Substitutions in a nanobody against a bacterial nuclear transport factor 2 family protein

A histidine flanked by glutamates on the same helix marks the site addressed here on the target, a bacterial nuclear transport factor 2 family protein. All structures and effects on binding are computed predictions, presumably reasonable but not measured.

Target sequence: MQTTRDLTAIGETVHTYFEGMHLGDTARLRQAFHPQAFLFGYFNDAFCHDSLDAWMREVESTPKPAENGEPFDMRIVATDVTGRVATVKVAALYLGLRFTDYLTLAQFGERWQIVNKAYHHD

Starting nanobody: QVQLQESGGGLVQAGGSLRLSCAASGFTSDIYSNGWYRQAPGKEREFVAWISFDGGLWYADSVKGRFTISRDNAKNTVYLQMNSLKPEDTAVYYCARTDIEGVEVSNYWGQGTQVTVSS

Numbering is sequential along each chain and follows no antibody scheme. In the starting design, the initial running best, binder F53, T98 and I100 surround that histidine, target H15, while binder S33, W50 and S52 hydrogen-bond to target E19. Every substitution is in the binder, and each candidate is made from and compared with the running best.

(1) V103A, in CDR3, gives higher predicted affinity and is carried forward. Valine rests against target L7, I10 and T79. Alanine gives up I10 but gains a backbone-to-backbone hydrogen bond with L7, perhaps because a smaller side chain lets the loop settle closer. Elsewhere, binder W50 reaches target F72, binder I100 meets target E12, and binder N107 bonds to the backbone of target M74.

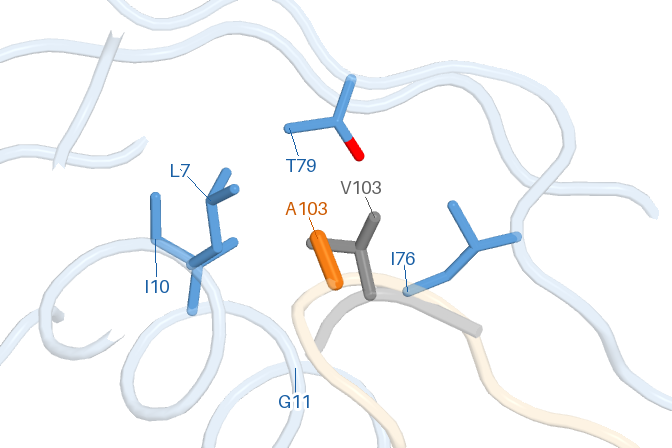
V103A, with the old side chain gray, the new one orange, and target residues including L7, I10 and T79 blue. Dashes in these pictures mark polar contacts in a single prediction; the text goes by what most predictions agree on, which may be fewer bonds.

(2) With W58H, in CDR2, the modelled interface deteriorates sharply. Tryptophan lies against target L23 and R28 and hydrogen-bonds to target D25. The candidate cannot be placed reliably on the target, plausibly because the smaller, more polar imidazole covers this patch poorly.

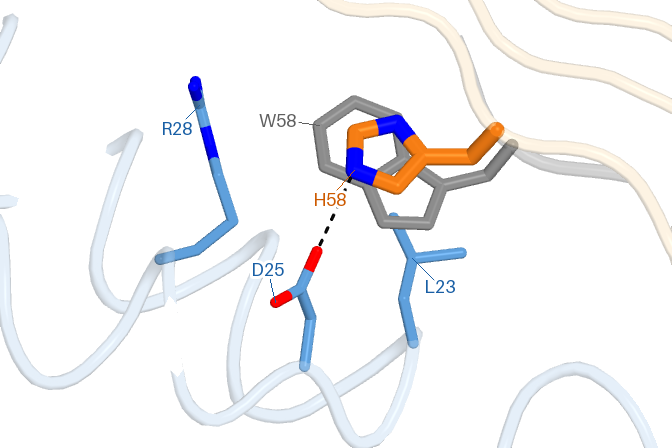
W58H beside target L23, D25 and R28.

(3) S52Y/D54W, in CDR2, makes predicted affinity far lower. Binder S52 hydrogen-bonds to target E19 and R28, and binder D54 forms a salt bridge with that arginine. With both replaced, no dependable binding mode emerges. Crowding and loss of charge are likely causes, but their shares cannot be separated.

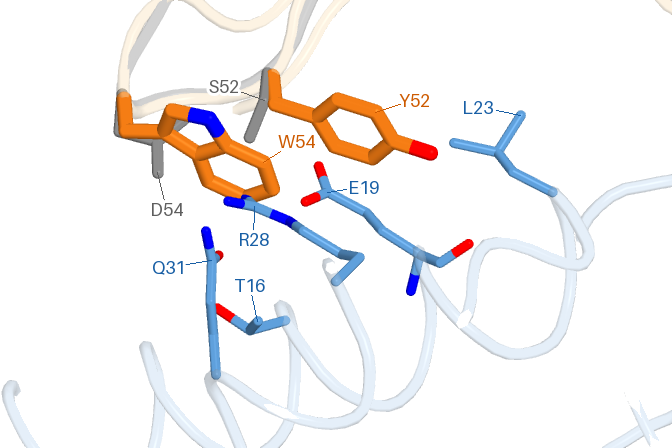
S52Y/D54W laid onto the earlier design's pose, near target E19, L23 and R28.

(4) Predicted affinity is far lower for S33K/Y59H. In CDR1, S33 hydrogen-bonds to target H15 and E19, whereas Y59 in CDR2 only grazes target E67. The candidate's placement is uncertain. A long lysine may not fit where serine sits, even beside a glutamate, although either substitution could be responsible.

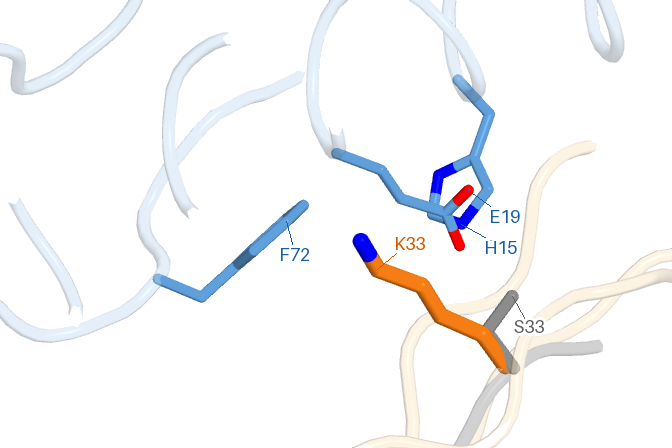
S33K superimposed on the earlier design's pose, with target H15, E19 and F72.

(5) W50S/A103V causes a large deterioration of the modelled interface, leaving no convincing complex. In CDR2, W50 hydrogen-bonds to target E19 and contacts target L23 and F72, a span that serine is unlikely to cover. The candidate also restores the less favorable valine at binder position 103, so both changes may contribute.

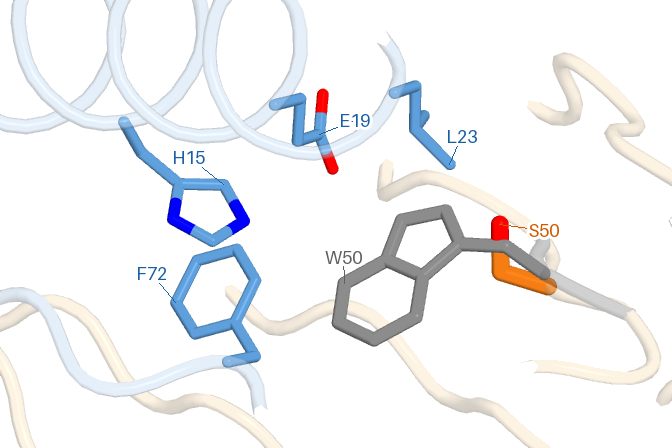
W50S laid onto the earlier design's pose, near target E19, L23 and F72.

(6) F53Y, in CDR2, leaves predicted affinity about the same and is not kept. Both rings lie against target E12 and H15, and the tyrosine adds hydrogen bonds to target T16 and the E12 backbone. These may merely repay the cost of taking its hydroxyl out of water.

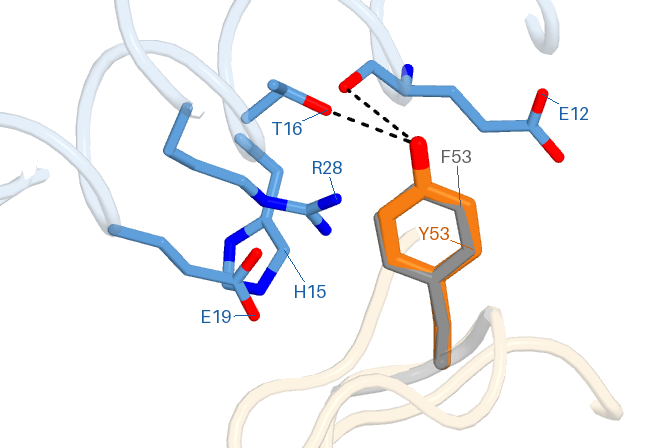
F53Y with target E12, H15 and T16.

(7) With V105I, in CDR3, the modelled interface improves greatly, and the candidate becomes the running best. Valine contacts target H15, F18 and I76; isoleucine keeps these and also reaches target V14. The extra carbon probably fills a largely hydrophobic recess between helix and strand more completely.

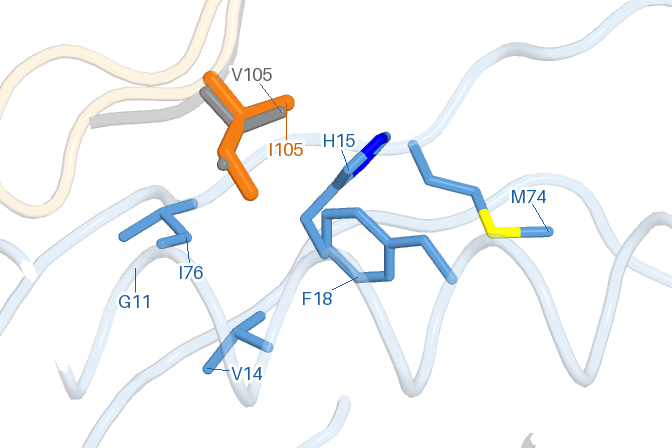
V105I among target V14, H15, F18 and I76.

(8) W58Y gives far lower predicted affinity. Tyrosine retains the contact with target L23 and the hydrogen bond to target D25, and it hydrogen-bonds to target R28 where tryptophan lies against it. Binder I31 also gains contact with target E12. These contacts do not readily explain so large a loss, though the broader indole surface may matter.

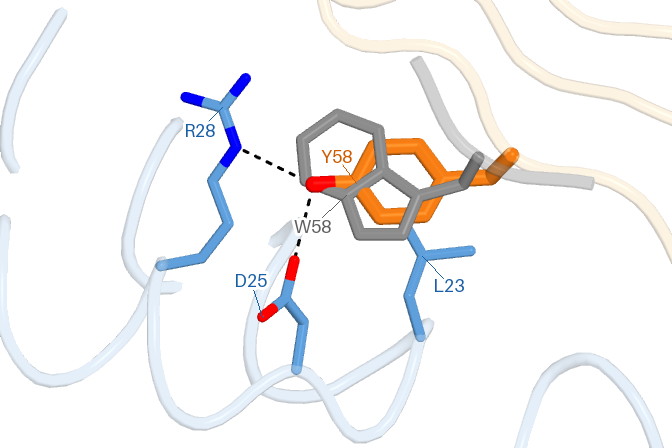
W58Y beside target L23, D25 and R28.

(9) G56S, in CDR2, leaves the modelled interface essentially unchanged and is not carried forward. Glycine has no consistent contact with the target, and serine only brushes target R28, apparently too lightly to matter.

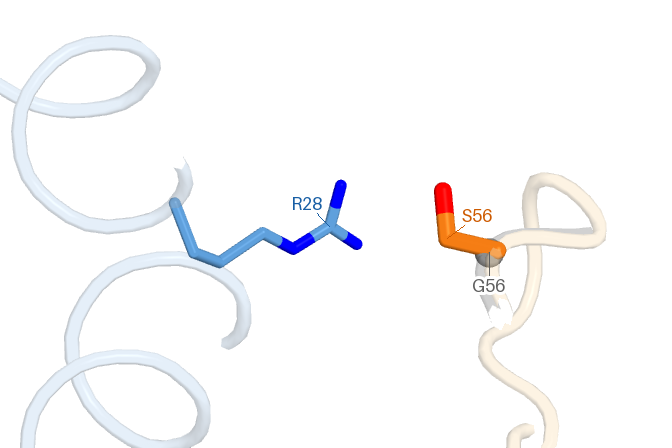
G56S near target R28.

(10) For G102E/N107M, both in CDR3, predicted affinity is higher, and the pair is carried forward. Glycine scarcely meets the target, whereas glutamate extends along target T4 and L7 and hydrogen-bonds to T4. Methionine keeps asparagine's contact with target F72, a plausible partner for a nonpolar chain, but loses the bond to the target M74 backbone. At target H15, binder T98 trades packing for a hydrogen bond, and binder S33 loses its own. This comparison isolates neither substitution.

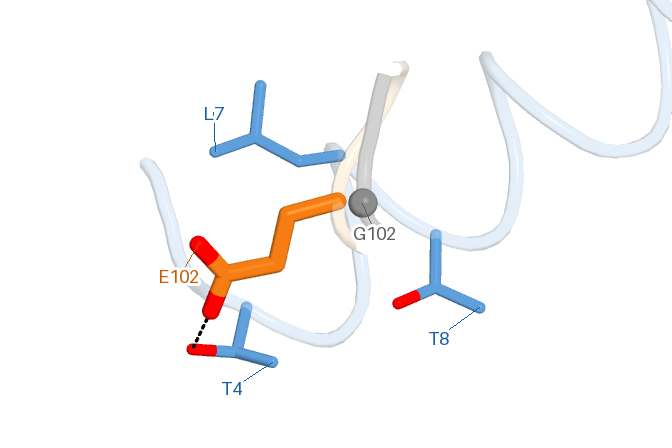
G102E with target T4, L7 and T8.

(11) The modelled interface deteriorates markedly with A103N. Asparagine still touches target L7 and T79, but the backbone hydrogen bond with L7 disappears, as does the bond from binder E102 to target T4. Like valine, it may be too large to let the loop sit close, and its polar amide is probably a poor match for the leucine.

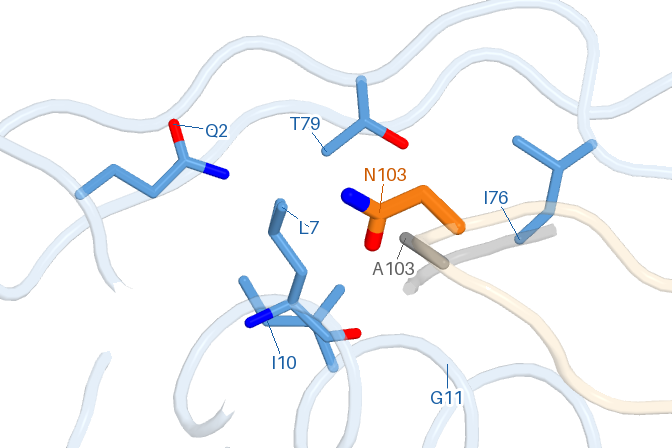
A103N among target L7, I10 and T79.

(12) I31F/F53M yields much lower predicted affinity, with no trustworthy placement of the nanobody. In CDR1, I31 only skims target T8 and E12, while binder F53 rests on target E12 and H15. Losing that flat ring against the helix may be costly, as may the added bulk in CDR1.

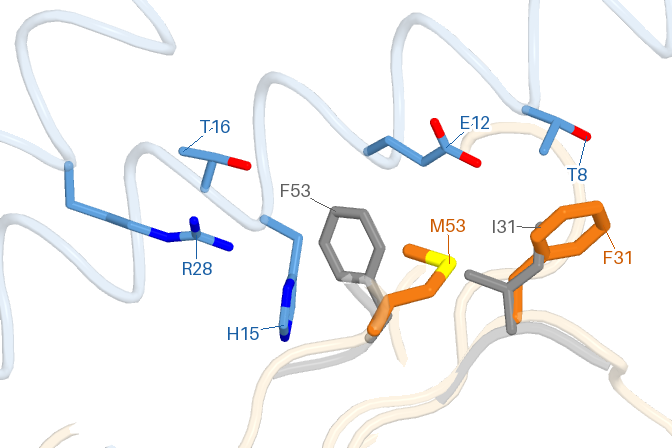
I31F/F53M with target T8, E12 and H15.

(13) T98V, in CDR3, makes no appreciable difference to predicted affinity, so threonine stays. The similarly shaped valine replaces a hydrogen bond to target H15 with nonpolar contact, and binder S33 regains its bond to that histidine. The exchange appears roughly even.

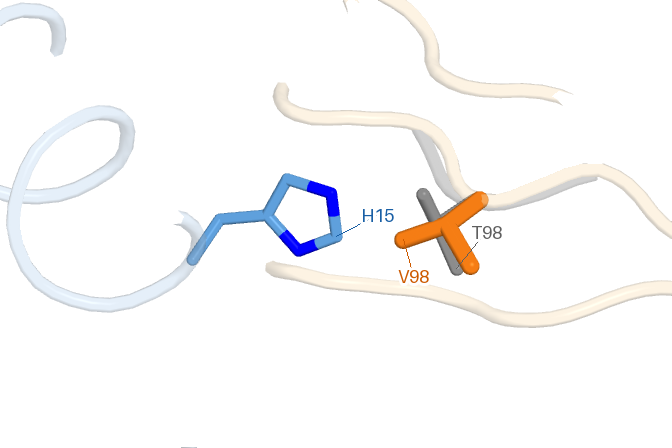
T98V beside target H15.

(14) With D54W/A103Y, the modelled interface deteriorates severely, and no reliable complex is predicted. Tryptophan cannot reproduce the aspartate's salt bridge to target R28, and tyrosine puts a large ring where alanine sits close to target L7 and T79. Either change could account for the loss.

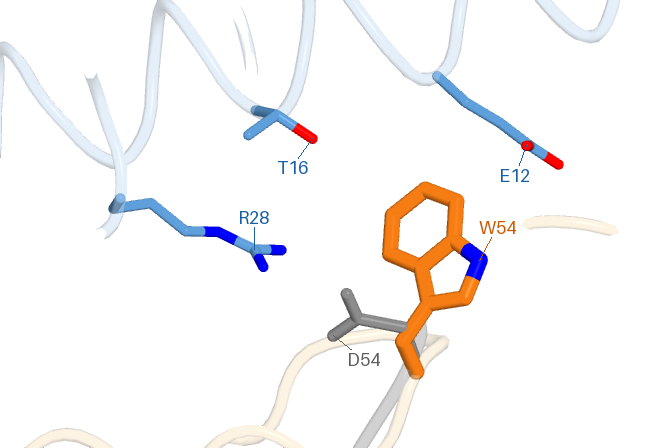
D54W superimposed on the earlier design's pose, near target E12, T16 and R28.

(15) W58Y/M107N leads to far lower predicted affinity. Tyrosine touches target L23 and hydrogen-bonds to target R28 but loses tryptophan's contacts with target D25. Asparagine stays against target F72 without recovering its earlier bond to target M74. The hydrogen bond to target H15 passes from binder T98 to S33. The cost cannot be assigned from this candidate alone.

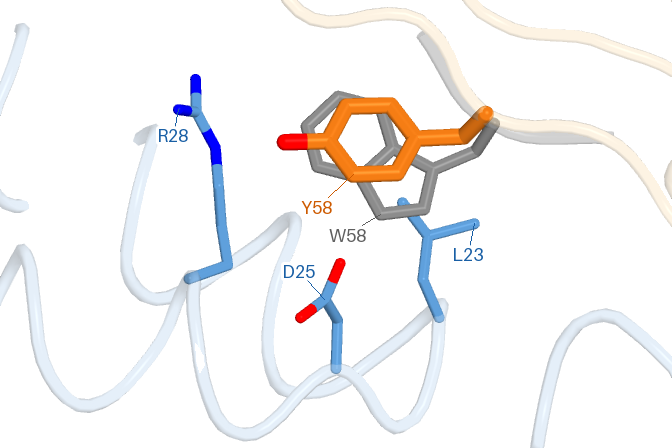
W58Y, from the W58Y/M107N pair, with target L23, D25 and R28.

(16) W58Y alone, now in a binder carrying E102 and M107, lowers predicted affinity. Tyrosine contacts target L23 and D25 and bonds to target R28, but lacks tryptophan's bond to D25 and its packing against R28. Binder F47 and A60 gain contacts with target A66 and E67, respectively, while binder K64 nears the like-charged target K64. The loss is milder than in candidate 15, suggesting that binder M107 helps, at least alongside this tyrosine.

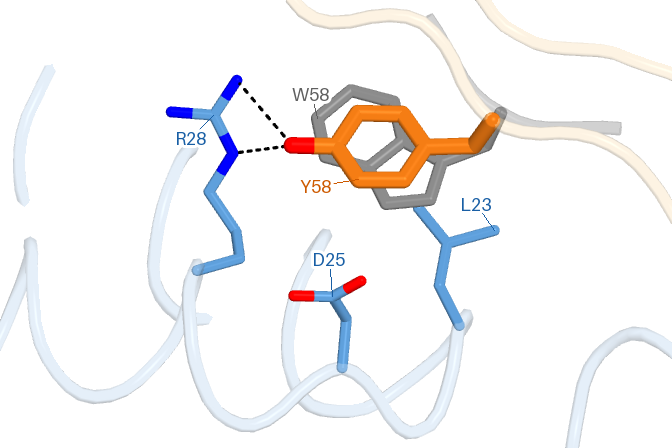
W58Y near target L23, D25 and R28.

(17) Under W58Y/E102L, the modelled interface deteriorates greatly. Tyrosine lies against target L23, D25 and R28, bonding to R28 instead of D25. Leucine preserves contact with target T4 and L7 but cannot supply glutamate's hydrogen bond to T4. The steeper loss than in candidate 16 suggests that this bond is useful.

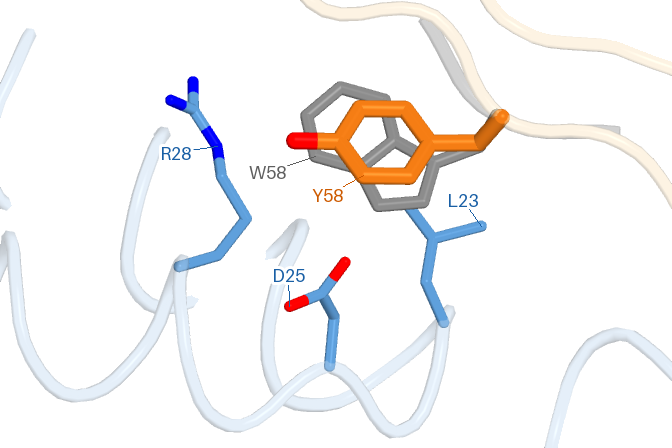
W58Y, from the W58Y/E102L pair, with target L23, D25 and R28.

The best design overall is candidate 10, which carries G102E/V103A/V105I/N107M. Its interface is modelled with confidence, and its predicted affinity is far higher than that of the starting design.

Final nanobody: QVQLQESGGGLVQAGGSLRLSCAASGFTSDIYSNGWYRQAPGKEREFVAWISFDGGLWYADSVKGRFTISRDNAKNTVYLQMNSLKPEDTAVYYCARTDIEEAEISMYWGQGTQVTVSS

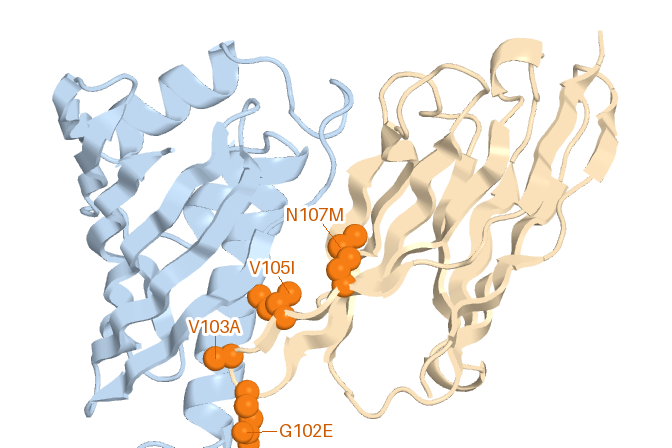
The final complex, with the target pale blue, the binder pale orange, and side chains that differ from the start as orange spheres.

Against this target, the predictions favor a closely fitted CDR3. Alanine at binder position 103 appears to let the backbone bond to target L7, and isoleucine at 105 fits among target V14, H15, F18 and I76. Glutamate at 102, facing target T4, and methionine at 107, against target F72, are favored as a pair. In CDR2, they favor tryptophan at 58 over target L23, D25 and R28.

The predictions also support keeping binder S33, W50, S52 and D54 as polar partners for target E19 and R28, and an aromatic ring at 53, although that evidence comes from combined substitutions. F53Y, G56S and T98V are tolerated without predicted gain. The changes to avoid are smaller rings at binder position 58, side chains larger than alanine at 103 and, more tentatively, bulky replacements for the short polar residues facing target E19 and R28.